Engineer: The target is the bacterial cytochrome C biogenesis protein CcdA, possibly just one domain of it: MTEVYQVTITVPDEAAGGVLADELVGKRLAACVQLLGPIRSVYRWEGKIEDNPEWMCIAKTTAGRFPALLEAVRKLHPYRVPEVLAMPASDGNPDYLKWVADCVKEE

The starting binder is this nanobody: QVQLVESGGGLVQAGDSLRLSCAASGRTDSIGAMGWFRQAPGKERERVASIYLNAGITDYADSVKGRFTISRDNAKRTLYLQMNTLKPEDTAVYYCAAVENPSGYYWGQGTQVTVSS

Modelled complex:
Amino acid sequence: MTEVYQVTITVPDEAAGGVLADELVGKRLAACVQLLGPIRSVYRWEGKIEDNPEWMCIAKTTAGRFPALLEAVRKLHPYRVPEVLAMPASDGNPDYLKWVADCVKEE
Amino acid sequence: QVQLVESGGGLVQAGDSLRLSCAASGRTDSIGAMGWFRQAPGKERERVASIYLNAGITDYADSVKGRFTISRDNAKRTLYLQMNTLKPEDTAVYYCAAVENPSGYYWGQGTQVTVSS
Repeated sequence: MTEVYQVTITVPDEAAGGVLADELVGKRLAACVQLLGPIRSVYRWEGKIEDNPEWMCIAKTTAGRFPALLEAVRKLHPYRVPEVLAMPASDGNPDYLKWVADCVKEE
Repeated sequence: QVQLVESGGGLVQAGDSLRLSCAASGRTDSIGAMGWFRQAPGKERERVASIYLNAGITDYADSVKGRFTISRDNAKRTLYLQMNTLKPEDTAVYYCAAVENPSGYYWGQGTQVTVSS
């Protein structure tokens, strides 16, 4: 296991993803954020099956920075119950892993 | 359910200003973001401005930065768009939008803004 987390965050559109990406990278909460979309989301919400386009943010951060990343996302995200899922990277390119850790260091 | 009703559109000349209003009613306490979108004939609906209510952050499309200002009056539950220095390319139907959890967007019916040269 490395200290690097890959974090998936679902947003309602590309613009919301862009605002989130700027905040997370600008505050050194993520080394980078990739925006993928549109995606088709099918899910149950308040008793109904929803079928809507969404966008996905994929952030790279560390275990140590994840709590602050999560707090920032919860404050900024337009959903009350946003998807924010962290998956630890089990292995990776050592230079990339070091780059991620250096990017999210506090000053 | 959230209901959104826009007002304030109209026909104006280039260089004029307009203020759009959006009254929100119903279950509004769980809304996390609101915004204005616009759609010109034959074009896709595009975001104009957003306000992220918990963080107090606003964001604008490049085409309107410096000319448009989004704001909200929490007491009246009203969203505003102040549009200054209007251009013919701002001609569109303007839609108020709100986001609550992954239900997608709630949309108003839209208000027409027409800017003549």

How does it sit on the target?

Analyst: It has no reliably predicted placement. All the structures and binding changes we discuss are computed, not measured. Numbering runs sequentially along each chain, without an antibody scheme.

Engineer: What does Y52G do in the binder's CDR2?

Analyst: It ranks lower than the start in the prediction. Glycine removes the aromatic side chain and frees the backbone, but neither design has a dependable pose, so contacts can't explain the drop.

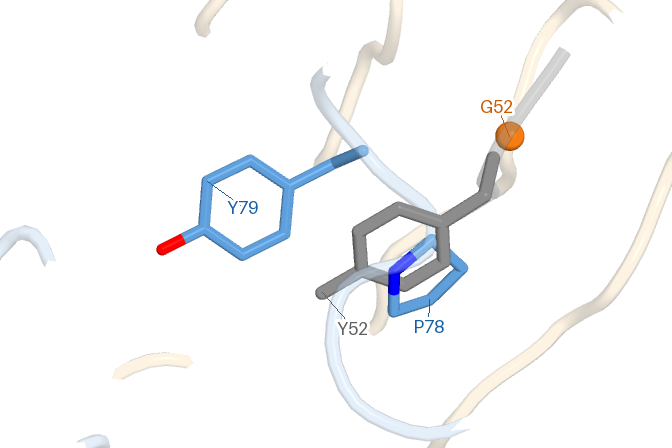
Y52G near target Pro78 and Tyr79, with the old binder laid onto the new pose; close-ups show the old side chain gray, the new one orange and target residues blue. Throughout, dashed lines are the polar contacts of just the one model drawn; the discussion ignores those that don't recur across predictions.

Engineer: And Y52I, at the same position?

Analyst: That comes out behind in the prediction, again without a settled pose. Hydrophobic bulk alone apparently can't replace tyrosine, so Tyr52 stays.

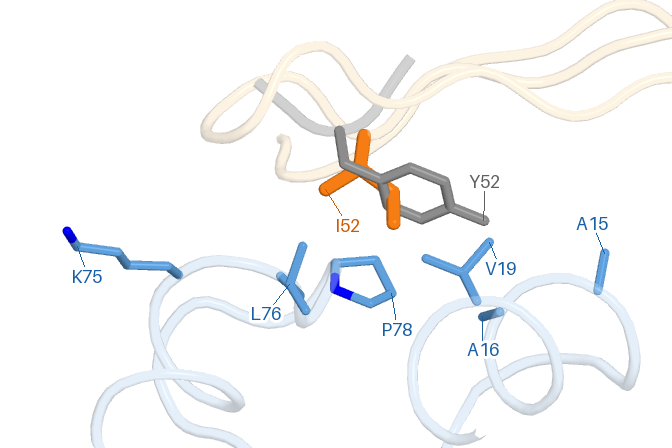
Y52I with target Ala15, Ala16, Val19, Lys75, Leu76 and Pro78.

Engineer: What about I57T, further along CDR2?

Analyst: Predicted affinity is higher, and this becomes the working design. A credible pose emerges, with binder Thr57 hydrogen bonding to the backbone of target Lys75. Threonine is branched like isoleucine but carries a hydroxyl, which may help locate the loop.

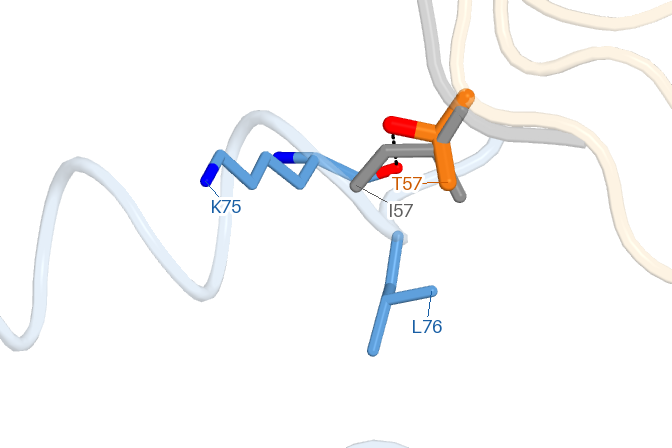
I57T with target Lys75 and Leu76, the old binder laid onto the new pose.

Engineer: How does N54R fare in that loop?

Analyst: It comes out ahead in the prediction and is carried forward. Binder Asn54 hydrogen bonds through its backbone to target Arg74, bonds to the backbone of Tyr79 and Arg80, and rests against Arg80. Arginine instead bonds to the backbone of Arg74, His77 and Tyr79. A target helix ends here, and its exposed carbonyls plausibly suit arginine's spread of hydrogen bond donors.

Nearby, binder Ser30 moves from target Trp45 to Arg80, and Gly32 takes over Ala33's backbone bond to target Pro78. Framework Arg47 meets target Ala15, while binder Tyr52 leaves His77.

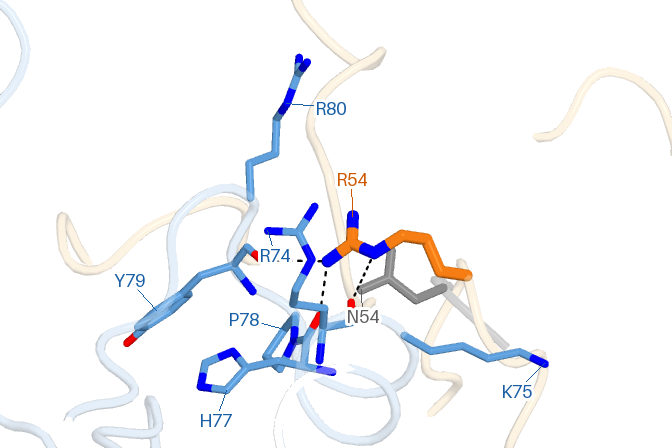
N54R with target Arg74, His77, Tyr79 and Arg80, the old binder laid onto the new pose.

Engineer: What happens with S103K in CDR3?

Analyst: Predicted affinity is essentially unchanged, so Ser103 stays. Both residues bond through their backbone to target Tyr43 and lie against Glu50. Lysine also reaches target Trp45 but forms no salt bridge, and the extra contact brings no evident benefit.

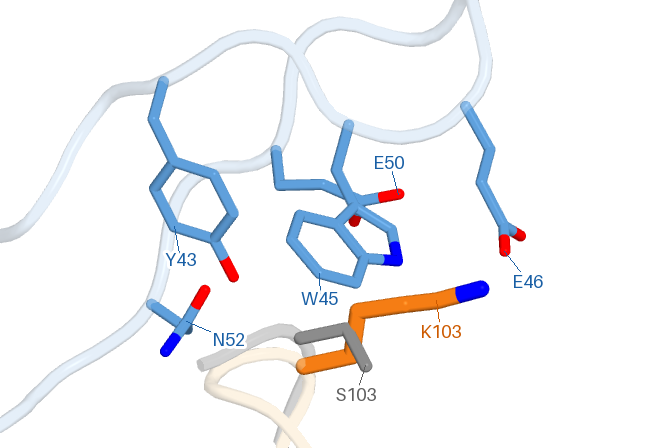
S103K with target Tyr43, Trp45 and Glu50.

Engineer: And Y105F, also in CDR3?

Analyst: It falls far behind the working design in the prediction. Binder Tyr105 hydrogen bonds to target Asp13, whereas phenylalanine makes no lasting contact. The two differ only by a hydroxyl, which strongly suggests that this polar link matters.

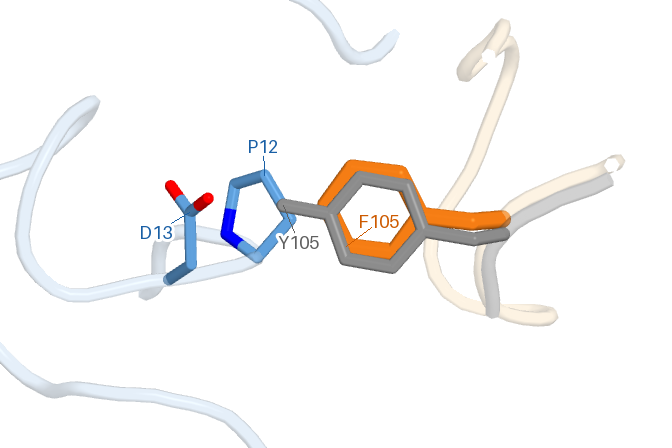
Y105F with target Pro12 and Asp13.

Engineer: What about T57R/V99L, spanning CDR2 and CDR3?

Analyst: Predicted affinity is much lower. In the working design, binder Thr57 now lies against target Leu76; arginine goes instead to Val19 and forms a salt bridge with Asp22. At binder position 99, valine touches target Pro78 and Tyr79, while leucine touches Pro12 and Tyr79.

Binder Gly32 and Ala33 lose target Pro78, and Arg47 loses Ala15, although Tyr52 and Arg54 gain contacts. The shifted fit may cost more than the salt bridge returns, but neither mutation can be singled out.

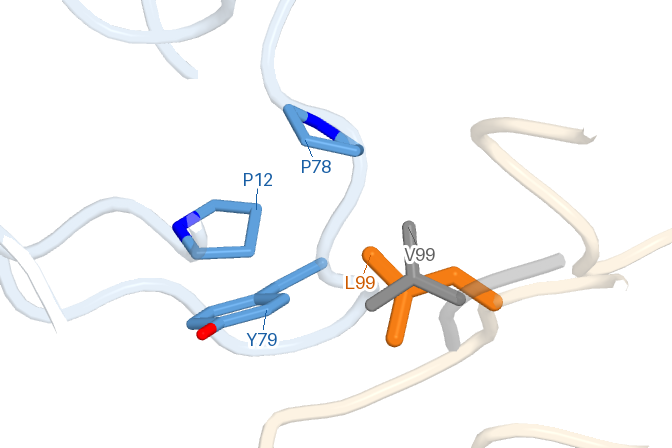
V99L with target Pro12, Pro78 and Tyr79.

Engineer: How does Y52P do on this working design?

Analyst: It ranks far lower, with no trustworthy predicted pose. Binder Tyr52 nestles among target Ala16, Val19, Leu76 and Pro78, a largely hydrophobic patch. Proline, like glycine and isoleucine, lacks the broad ring that probably spans it, and may also distort CDR2.

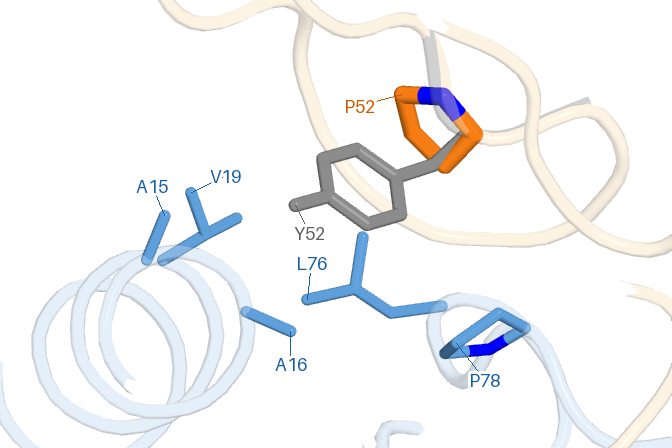
Y52P with target Ala16, Val19, Leu76 and Pro78, the variant laid onto the earlier design's pose.

Engineer: What does G32K do in CDR1?

Analyst: The prediction puts it well behind, and the placement becomes uncertain. Binder Gly32 makes a backbone-to-backbone hydrogen bond with target Pro78. Such a close approach may leave no room for lysine, or may need glycine's flexibility.

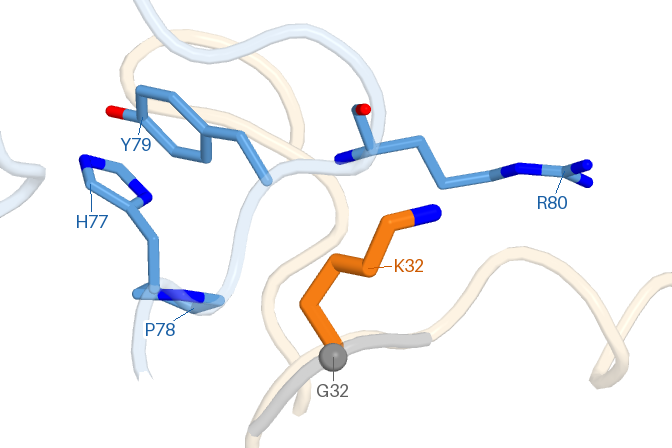
G32K beside target His77 through Arg80, the variant laid onto the earlier design's pose.

Engineer: And the pair R54K/P102K?

Analyst: Predicted affinity is lower. Of Arg54's backbone partners on the target, Lys54 keeps only His77, while lying against Leu76, His77 and Pro78. In CDR3, Pro102 bonds through its backbone to target Tyr43 and Asn52 and sits against Tyr43 and Tyr79. Lys102 drops the Asn52 bond but adds Trp45 contact and a salt bridge to Glu54.

Binder Ser30, Gly32 and Arg47 also lose contacts, while Tyr52 and Asp59 gain some. Lysine may be unable to reproduce arginine's bonding network, though this pair doesn't isolate the cause.

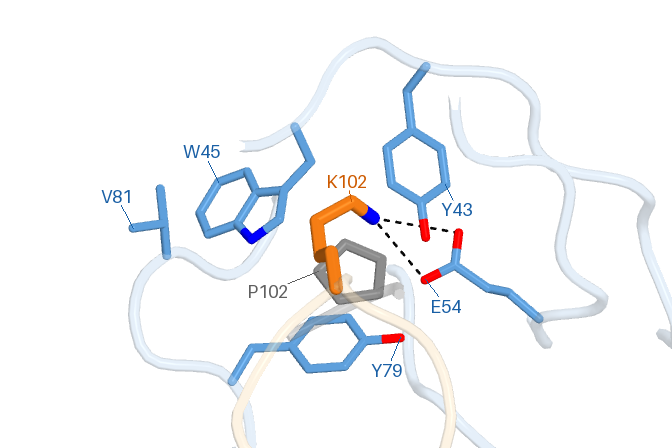
P102K with target Tyr43, Trp45, Glu54 and Tyr79.

Engineer: What about P102G alone?

Analyst: It comes out about level in the prediction, so Pro102 stays. Glycine keeps the backbone bond to target Tyr43 but gives up proline's other contacts, and binder Ser30 and Ser103 lose contacts too. Binder Asn101 may compensate: it gains hydrogen bonds to target Trp45 and the Val81 backbone, and touches Tyr79.

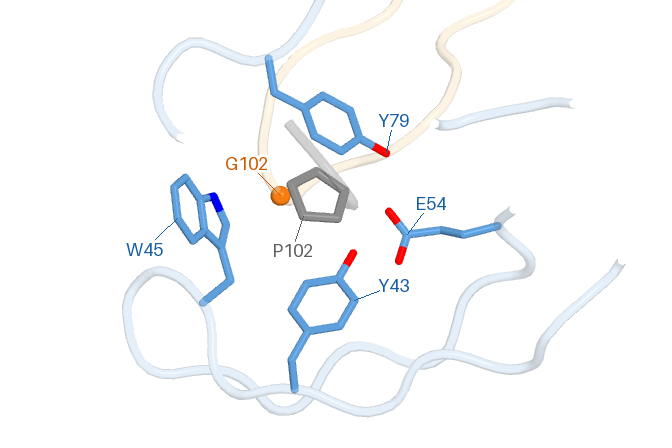
P102G with target Tyr43, Trp45, Glu54 and Tyr79.

Engineer: How does D59I fare in CDR2?

Analyst: Predicted affinity drops sharply, and the pose is no longer reliable. Binder Asp59 rests against target Val19, so a hydrophobic replacement might seem suitable. The contacts don't explain this result.

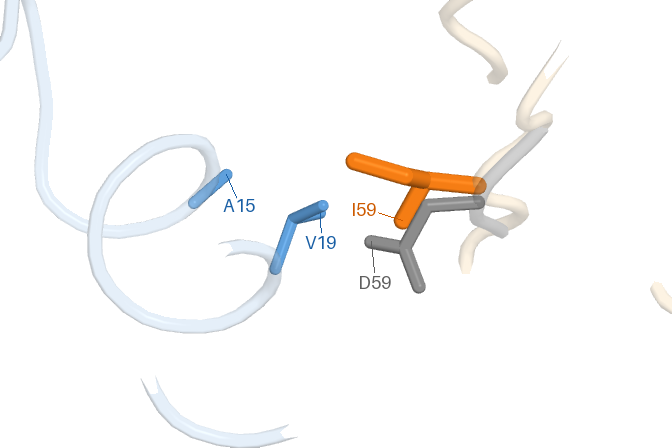
D59I with target Ala15 and Val19.

Engineer: What comes of V99I/N101D in CDR3?

Analyst: This variant ranks higher in the prediction and becomes the working design. Ile99 keeps valine's contact with target Tyr79 and trades Pro78 for Pro12. Asp101 lies against target Trp45 as asparagine does, adding a hydrogen bond to it and a salt bridge with Arg80, despite the like-charged Glu46 nearby.

Those polar links could explain the gain, but the mutations come together. Leu99 reaches the same target residues in a variant that ranks far lower, so touching Pro12 is no guarantee.

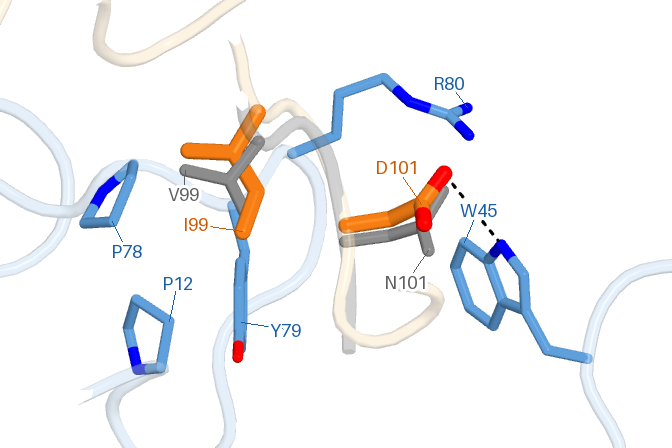
V99I/N101D with target Pro12, Trp45, Pro78, Tyr79 and Arg80.

Engineer: And S30N/D59H, across CDR1 and CDR2?

Analyst: It lands far behind in the prediction. Binder Ser30 touches target Arg80 and Asp59 touches Val19, but the variant has no clear placement. Both replacements are larger and might crowd the interface. D59I makes position 59 a suspect, without clearing S30N.

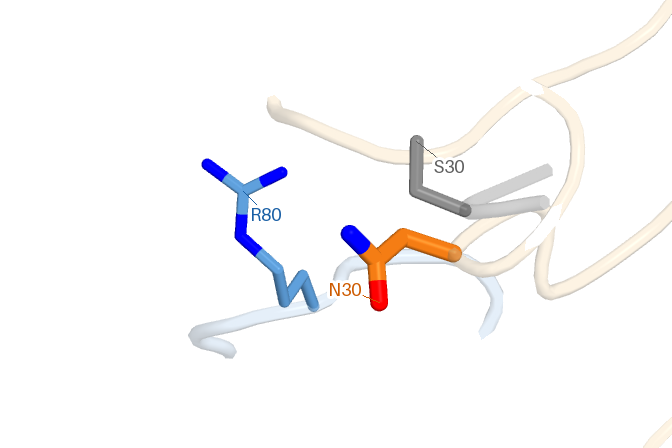
S30N with target Arg80.

Engineer: What about G56D/T57I/E100W?

Analyst: Predicted affinity is higher, and all three mutations carry forward. Binder position 56 has no persistent target contact as glycine or aspartate. Ile57 lies against target Leu76 as threonine does, and Trp100 keeps glutamate's backbone-to-backbone bond with target Arg80. The partners are unchanged, so they don't explain the gain or show which mutation provides it.

Position 57 is now back to its starting isoleucine. Threonine's earlier advantage apparently depends on the surrounding sequence.

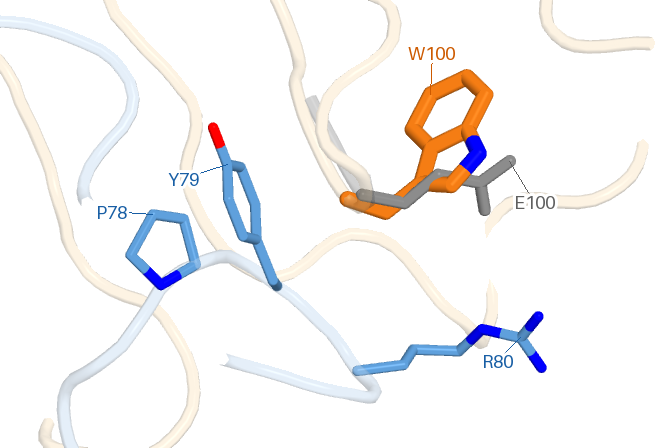
E100W with target Pro78, Tyr79 and Arg80.

Engineer: How does I57F/Y105F do?

Analyst: It ranks much lower in the prediction. Phe57 leaves target Leu76 for Ala15 and Val19, and Phe105 loses the hydrogen bond to target Asp13. Binder Tyr52 shifts from Val19 to Asp13 and Arg54 gains Leu76, while Ala33 and Arg47 lose contacts. Y105F is costly alone, so it could account for the drop; the effect of I57F remains uncertain.

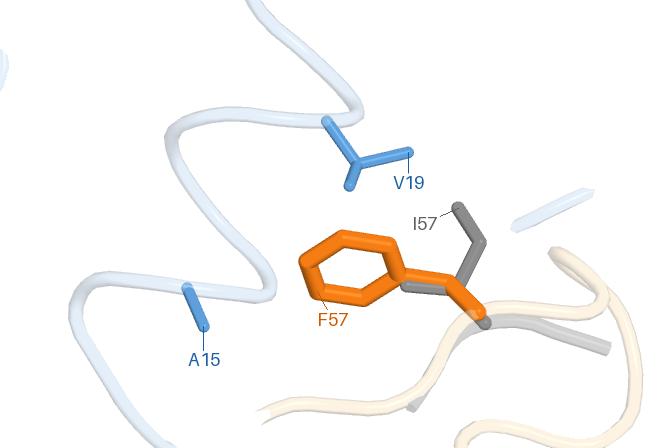
I57F with target Ala15 and Val19, the old binder laid onto the new pose.

Engineer: Which design is best overall?

Analyst: The G56D/T57I/E100W variant, which differs from the start by N54R/G56D/V99I/E100W/N101D. Its predicted affinity is far higher than the start's, and its interface is confidently modelled: QVQLVESGGGLVQAGDSLRLSCAASGRTDSIGAMGWFRQAPGKERERVASIYLRADITDYADSVKGRFTISRDNAKRTLYLQMNTLKPEDTAVYYCAAIWDPSGYYWGQGTQVTVSS

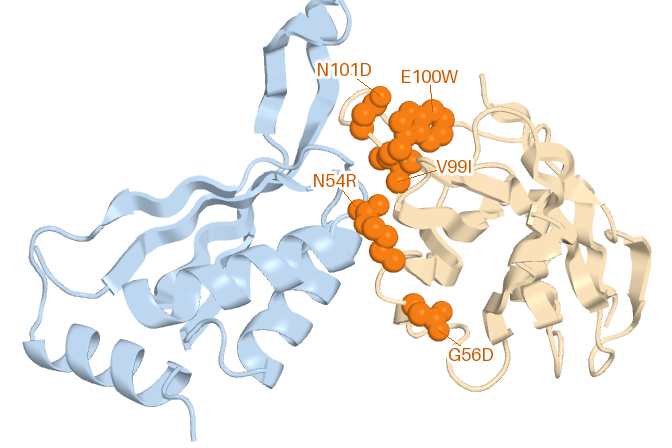
The whole final complex, with the target pale blue, the binder pale orange and side chains that differ from the start as orange spheres.

Engineer: So what does this target want from a binder?

Analyst: In CDR2, the predictions favor Tyr52 covering the target patch of Ala16, Val19, Leu76 and Pro78, and Arg54 donating hydrogen bonds to the backbone of target Arg74, His77 and Tyr79. They favor a compact, branched residue at 57 beside target Leu76, and aspartate at 59 beside Val19.

In CDR3, they favor Tyr105's hydroxyl for target Asp13. The best design also sets Ile99 against target Pro12 and Tyr79 and bonds Asp101 to Trp45, though neither is tested alone and the Arg80 salt bridge is absent from the final model. Binder positions 100 and 102 hold on through backbone bonds, and 102 and 103 tolerate some change.

The predictions argue against replacing binder Tyr52 or Asp59, putting a long side chain at Gly32, or removing Tyr105's hydroxyl. Arginine and phenylalanine at 57 are doubtful, though seen only alongside other mutations, and a new salt bridge does not ensure higher predicted affinity.